User: The target is a bacterial acetoacetate decarboxylase, and the binder is a nanobody. What is the site like?

Target: MTRYDFSRAVSAFYEMPTELTRDLLPRDLQPLEAHHGSSIFAVTAFDFTESAVGPYQEIVLAIIVPPLIESGGDFPKSAFYPFLLGTSTPEARAHAIERWHLPHFMADIAVDFAESDGTVNVSVREGDKPILDYSVTEHQWEEVDHLYQCHMKDDAGQYKVDIHMRGQFCEHEEERGTLDIHDHPMCEKLDASEIAAFPFRELWMKQGHQLFEELETLS

Starting nanobody: QLQLVESGGGLVQAGGSLRLSCTASGFTGLMGWFRQGPGKEREFVASILWNSGTTYYADSVKGRFTISRDNAKNTLYLQMNSLKSEDTAVYYCATFGPPRSSDDGSGFGFYWGKGTRVTVSS

The predicted pose of the binder on its target:
């Protein structure tokens, strides 16, 4: 298992047209629709405080997909395909590509987390260039241990990894957050006018960690 | 509120056939069948993406079981052929996806029917 400690993990989930996921997903991977014709765009930011490659910040842009379910295994809370990641250090970037086969933006980014009055505002930038901004509001906190499933594909094959996420957690349906997508290469395949302006679900975890299981080769 | 109702379970001879049905109101996500045999954990049997019709099967049932859907009736089927004693279990209809209307923190995950019992006699 590979461990990543974080002080914050902040996710928001937005509806977008299923037809627009085709440029974001591998041909053989289907999105999980929230309802007919509507798929789920997920954005997650981490402030990792400890890992094998030191502390770093990360942004994950993903489409929610159906999980693979194995006999005798636990049932994942969610499954996703990250179509693009960004990290704050080149060491974390190399680690994500080489260890996990993750598609990656090839320059360093920065993530700012600003907490005020029960809201966390996340601002992602490349130097002076804004990438995206979003916000999540807190709800009742509880200690959790959740299972997620991450799917990856590159020229060498298809993979998955099961990820345990543990920490103080809140989750709720909230249509009060914001999403600003800026003119930046990380966002070039996103059409901001087609993505819902408000999230239908917000997740916030504090003082937690990820445990990545062994990488599984699917093809 | 989403309700999943299974039917079609019963007692059947080894080598025989049985068809399970599950009704659900209007869900468009991933639906499937799971089973729990005596003293065993619940295991995946088969699933179908409701809109595309793409199907997935556990290796233990591939070639013997067929999942299908009838969109007009909002009904999911599992045709089970060449039944073996190892297929004895409670079979659950299930759906996976984010419940848009849930406010209780139940979020993403699986939603289960109450199950229908299949017993395969030798």
């Amino acid at each position: 298992m590979t461990r990543y400690d974080f002080s914050r993990a902040v996710s928001a989930f937005y509806e977008m047209p299923t037809e627009l996921t085709r440029d974001l997903l591998p041909r053989d991977l289907q999105p999980l629709e929230a309802h007919h014709g509507s798929s789920i765009f997920a954005v997650t930011a981490f402030d990792f405080t400890e890992s094998a490659v030191g502390p770093y910040q990360e942004i994950v842009l993903a489409i929610i997909v159906p999980p693979l379910i194995e006999s005798g295994g636990d049932f994942p809370k969610s499954a996703f395909y990250p179509f693009l990641l960004g990290t704050s250090t080149p060491e974390a970037r190399a680690h994500a590509i080489e260890r996990w086969h993750l598609p990656h933006f090839m320059a360093d980014i920065a993530v700012d987390f600003a907490e005020s009055d029960g809201t966390v505002n996340v601002s992602v930038r490349e130097g002076d260039k804004p990438i995206l901004d979003y916000s999540v509001t807190e709800h009742q906190w509880e200690e959790v241990d959740h299972l997620y499933q991450c799917h990856m594909k590159d020229d060498a094959g298809q993979y998955k990894v099961d990820i345990h996420m543990r920490g103080q957690f809140c989750e709720h349906e909230e249509e009060r957050g914001t999403l600003d997508i800026h003119d930046h290469p990380m966002c070039e395949k996103l059409d901001a006018s087609e993505i819902a302006a408000f999230p239908f679900r917000e997740l916030w975890m504090k003082q937690g960690h990820q445990l990545f299981e062994e990488l599984e080769t699917l093809s | 509120q989403l309700q999943l109702v299974e039917s079609g379970g019963g007692l059947v001879q080894a080598g025989g056939s049985l068809r399970l049905s599950c009704t659900a109101s209007g869900f468009t996500g991933l639906m499937g069948w799971f089973r729990q045999g005596p003293g065993k954990e619940r295991e995946f049997v088969a699933s179908i993406l409701w809109n595309s019709g793409t199907t997935y099967y556990a290796d233990s049932v591939k070639g013997r079981f067929t999942i299908s859907r009838d969109n007009a009736k909002n009904t999911l089927y599992l045709q089970m052929n060449s039944l073996k004693s190892e297929d004895t279990a409670v079979y659950y209809c299930a759906t996976f996806g984010p419940p848009r209307s849930s406010d209780d923190g139940s979020g993403f995950g699986f939603y289960w029917g109450k199950g229908t019992r299949v017993t395969v006699s030798s």

Reply: It is mostly loops, mixing hydrophobic and charged side chains. Numbering runs sequentially along each chain. Binder F96 and F108, in CDR3, lie against target K77 and S78, while binder F34 and F110 cover target I69 and F75. All structures and binding effects here are computed, not measured.

User: What does G107L do in CDR3?

Reply: It is predicted to be deleterious, with some doubt, so the start remains the incumbent, or best design so far. Glycine grazes target K77, E171 and R201. Leucine may suit these charged surroundings poorly, but there is no reliable pose to inspect.

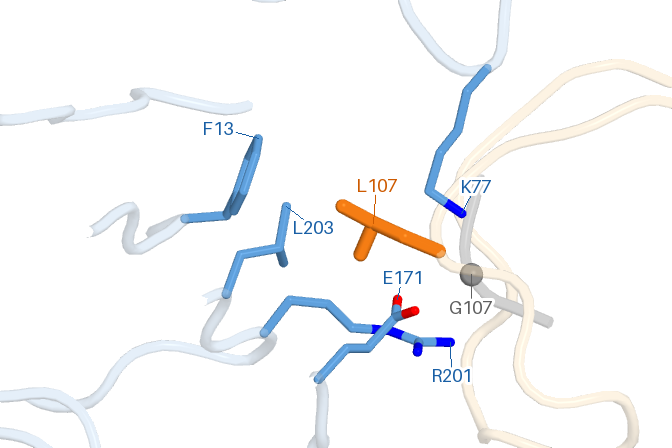
G107L, with the old residue gray, the new orange, and target residues including K77, E171 and R201 blue. Each close-up shows one of several predicted models, with close polar atoms joined by dashes; the description keeps to bonds found in a majority of the models.

User: And T28M in CDR1 with S102D in CDR3?

Reply: Predicted affinity rises, and both are kept. Methionine gives up threonine's faint contacts, and position 102 still only brushes target E173. Elsewhere, binder F27 gains packing against target A34 and H35, and binder F108 a backbone hydrogen bond to target K77, suggesting an indirect benefit.

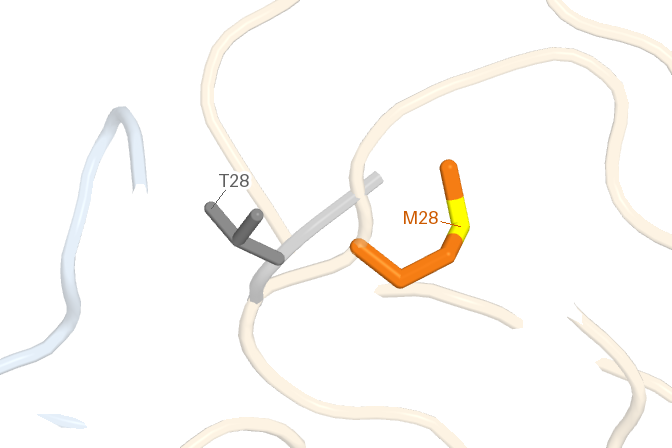
T28M, with the old binder overlaid on the new pose.

User: What about N51Y, F96K and F110I?

Reply: Predicted binding is far weaker, so the incumbent stays. No dependable pose emerges. The substitutions replace a CDR2 asparagine hydrogen-bonded to target E33 and H36, and rings resting on target L32, P67, I69 and F75. Burying lysine's charge could be costly, though its effect is not isolated.

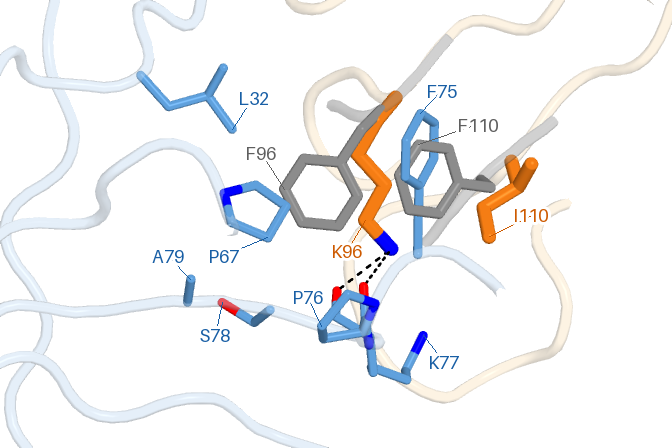
F96K and F110I, with target L32, P67, F75 and K77.

User: How do P99Y, S101R and S106D fare in CDR3?

Reply: Together they are predicted to stabilize the complex, and this design becomes the incumbent. Where serine has no steady partner, R101 lies against target E173 and forms a backbone hydrogen bond with it. Its positive charge plausibly suits that acidic loop. Binder Y99 and D106 touch the target only lightly, but may share the credit.

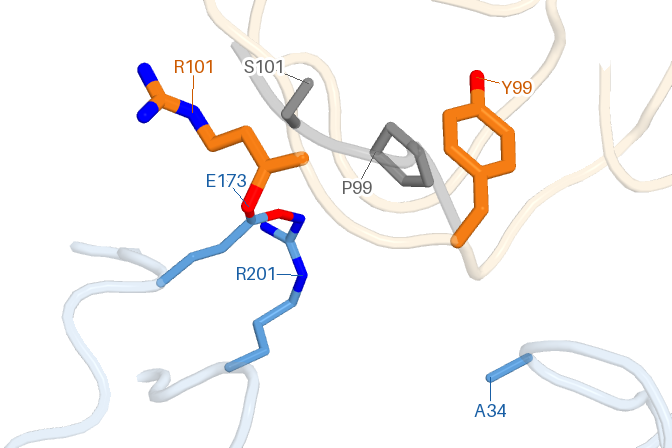
P99Y and S101R in overlaid poses, with target A34, E173 and R201.

User: What happens with G29N in CDR1?

Reply: It is predicted to be beneficial and is carried forward. Glycine merely skims target L32, whereas asparagine packs against it and hydrogen-bonds to the backbone of target E33. A short amide seems well suited to reaching that backbone. Binder F108 also gains contact with target I64.

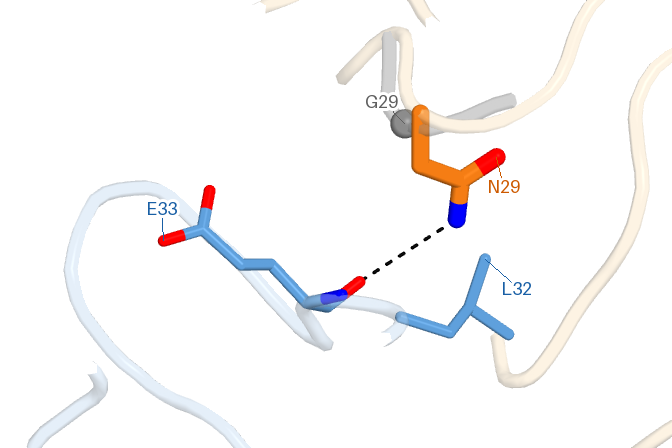
G29N beside target L32 and E33.

User: And Y56F with R100G?

Reply: Predicted affinity falls sharply, and neither is kept. Position 56, just after CDR2, loses its hold on target L68. In CDR3, glycine forfeits arginine's salt bridges to target E15 and E175 and its packing against target F200. Either loss could matter.

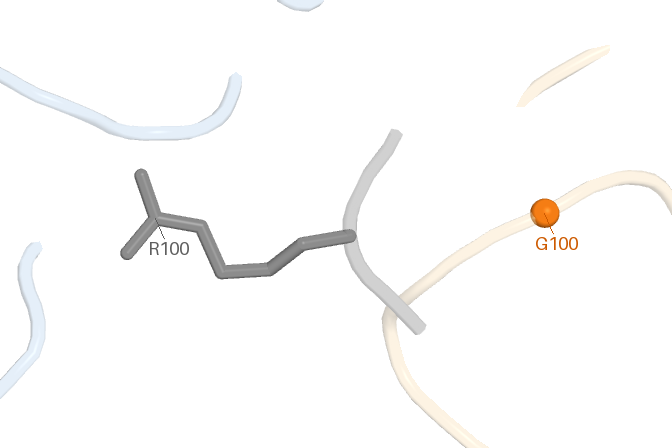
R100G, with the old binder superposed on the new pose.

User: What does G105N do?

Reply: It is predicted to destabilize the complex and is dropped. Glycine brushes target E173, while asparagine finds no steady partner. Binder F96 and F108 both lose contacts, so glycine may permit a CDR3 shape that seats those rings.

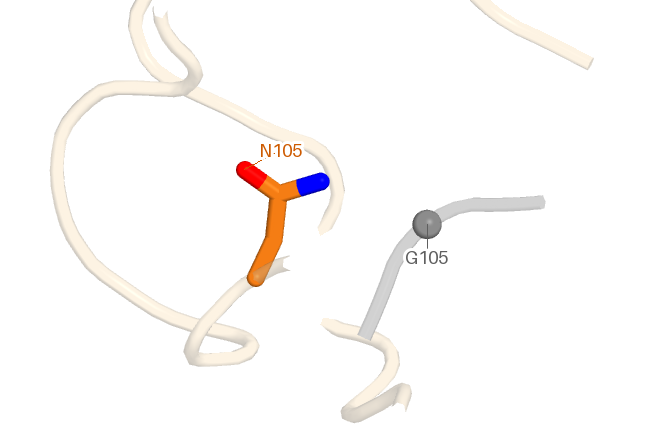
G105N, with old and new binders overlaid.

User: How about F108I?

Reply: Predicted binding is much weaker, so phenylalanine stays. Its ring nestles among target F13, I64, K77, S78 and R201, whereas isoleucine reaches only K77. The backbone hydrogen bonds from binder 108 and G109 to K77 also disappear. A smaller, branched hydrophobe apparently cannot fill this pocket.

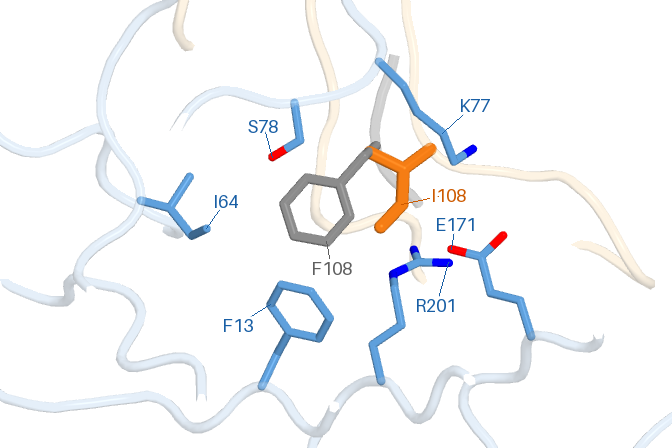
F108I among target F13, I64, K77, S78 and R201.

User: What follows from M28A with R101S?

Reply: The pair is predicted to be strongly deleterious, and the incumbent holds. Position 28 has no steady target contact either way, while serine loses arginine's packing and backbone hydrogen bond with target E173. That is the visible loss, but alanine could also alter CDR1.

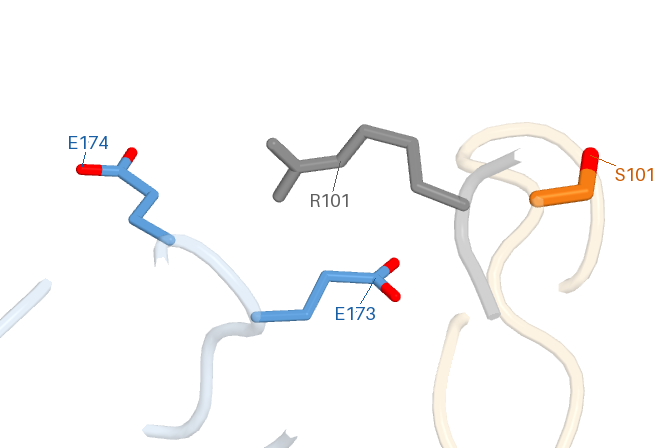
R101S near target E173 and E174.

User: And R100Q alone?

Reply: Predicted affinity falls, so arginine is retained. Glutamine only grazes target E173 and R201, losing the salt bridges to target E15 and E175, and neighbouring CDR3 contacts loosen too. Polarity without positive charge seems insufficient here.

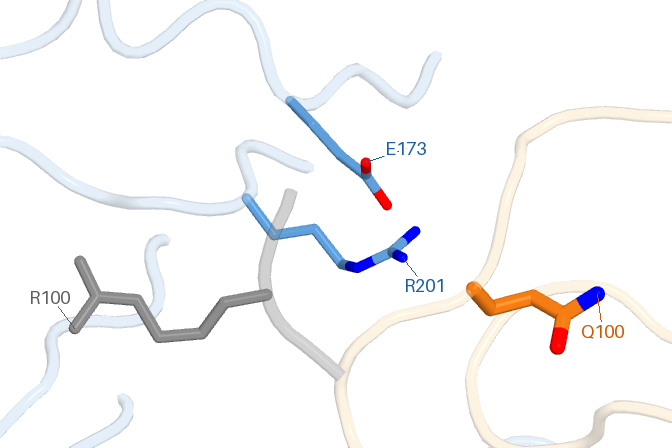
R100Q in overlaid poses, with target E173 and R201.

User: What about F27V, F96Y and Y99M?

Reply: This design is predicted to destabilize the complex greatly and is discarded. V27 loses target A34, and position 99 remains peripheral. Y96 gains a hydrogen bond to the backbone of target K77, but binder F108 and G109 lose theirs to that residue. The added hydroxyl may compete with the loop's backbone pairing.

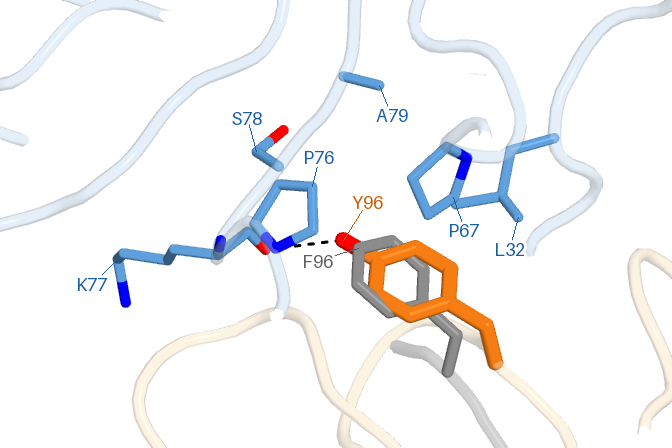
F96Y with target L32, P67, K77 and S78.

User: How do F27T, N51H and R100H fare?

Reply: Predicted binding is far weaker, and none is kept. H51 gains packing against target E33 and H36, but T27 loses the ring's contacts along that same loop. The shorter, mostly neutral H100 makes no salt bridge, and binder N29 lets go of target L32 and E33.

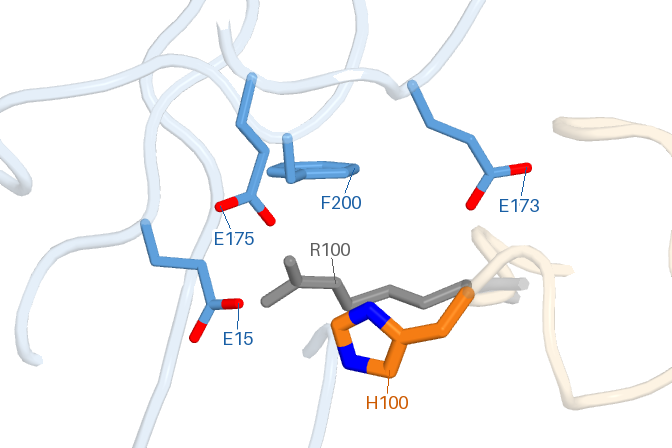
R100H with target E15, E173, E175 and F200.

User: And F96W with R100M?

Reply: They are predicted to be deleterious, leaving the incumbent in place. Tryptophan additionally reaches target I64 and hydrogen-bonds to the backbone of target P76 and K77, while binder F108 loses I64. Uncharged methionine keeps none of arginine's contacts, which may outweigh any gain from the larger ring.

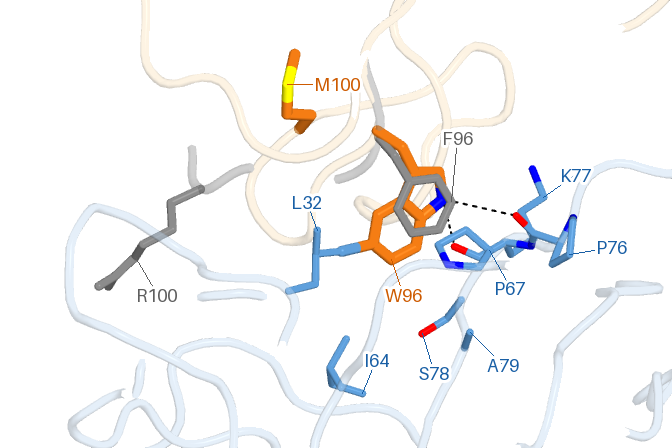
F96W and R100M, with target L32, I64, P76 and K77.

User: What do R101Y, D106V and G107D do?

Reply: Predicted affinity falls, so they are set aside. V106 meets target F200, and D107 forms salt bridges with target K77 and R201, but sits near the like charge of target E171. Y101 loses target E173, and binder R100 loses target E175. The new interactions appear not to repay these costs.

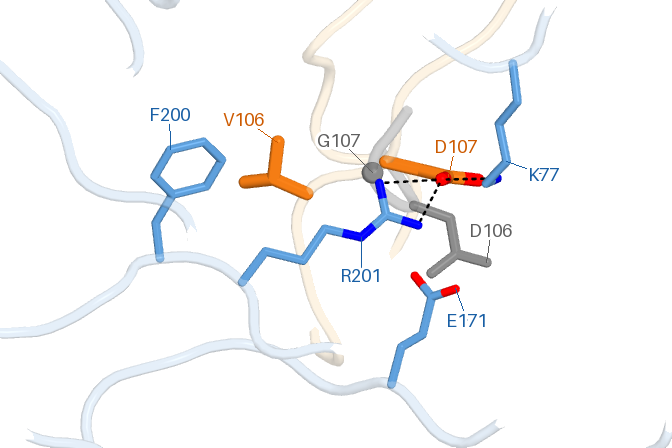
G107D and D106V, with target K77, E171, F200 and R201.

User: What about M28I?

Reply: Predicted binding is far stronger, making this the incumbent. Neither side chain steadily touches the target. Binder N29 gains packing against target E33, and binder F108 against target L32 and I40, while other packing is lost. Branched isoleucine might shape CDR1, but the contacts do not explain so large a gain.

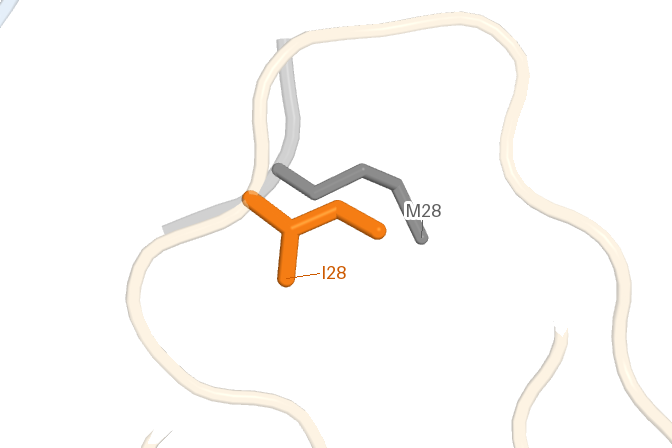
M28I in close-up.

User: Which design is best overall?

Reply: The one carrying T28I, G29N, P99Y, S101R, S102D and S106D, with a confidently modelled interface and far stronger predicted binding than the start.

Final nanobody: QLQLVESGGGLVQAGGSLRLSCTASGFINLMGWFRQGPGKEREFVASILWNSGTTYYADSVKGRFTISRDNAKNTLYLQMNSLKSEDTAVYYCATFGPYRRDDDGDGFGFYWGKGTRVTVSS

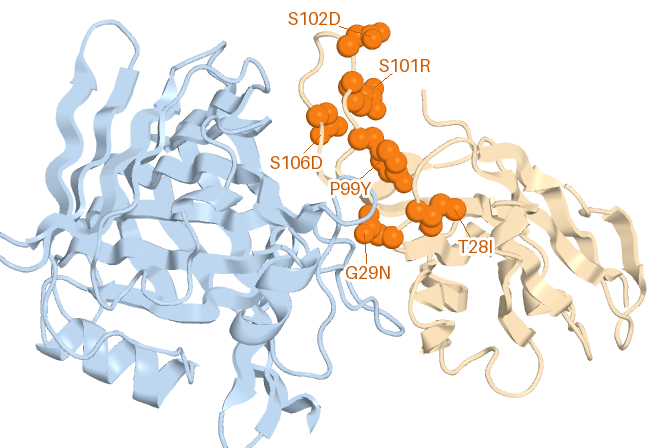
The final complex, with the target pale blue, the binder pale orange and substituted side chains as orange spheres.

User: What does this target want from a binder?

Reply: The predictions favor an aromatic core: binder F108 in the pocket around target F13, I40 and I64, F96 against target L32 and P67, and F34 and F110 over target I69 and F75. Binder G109 pairs with the backbone of target K77.

Around that core, they favor arginine at binder 100 for target E175, asparagine at 29 for the backbone of target E33, and isoleucine at 28, probably indirectly. Support for binder F27 and R101 comes only from combined substitutions.

They disfavor replacing the ring at 108 with isoleucine, removing the charge at 100, and exchanging glycine for asparagine at 105 or, less certainly, leucine at 107. Added contacts are not expected to help when the same design sacrifices the salt bridge to target E175 or the backbone pairing with target K77.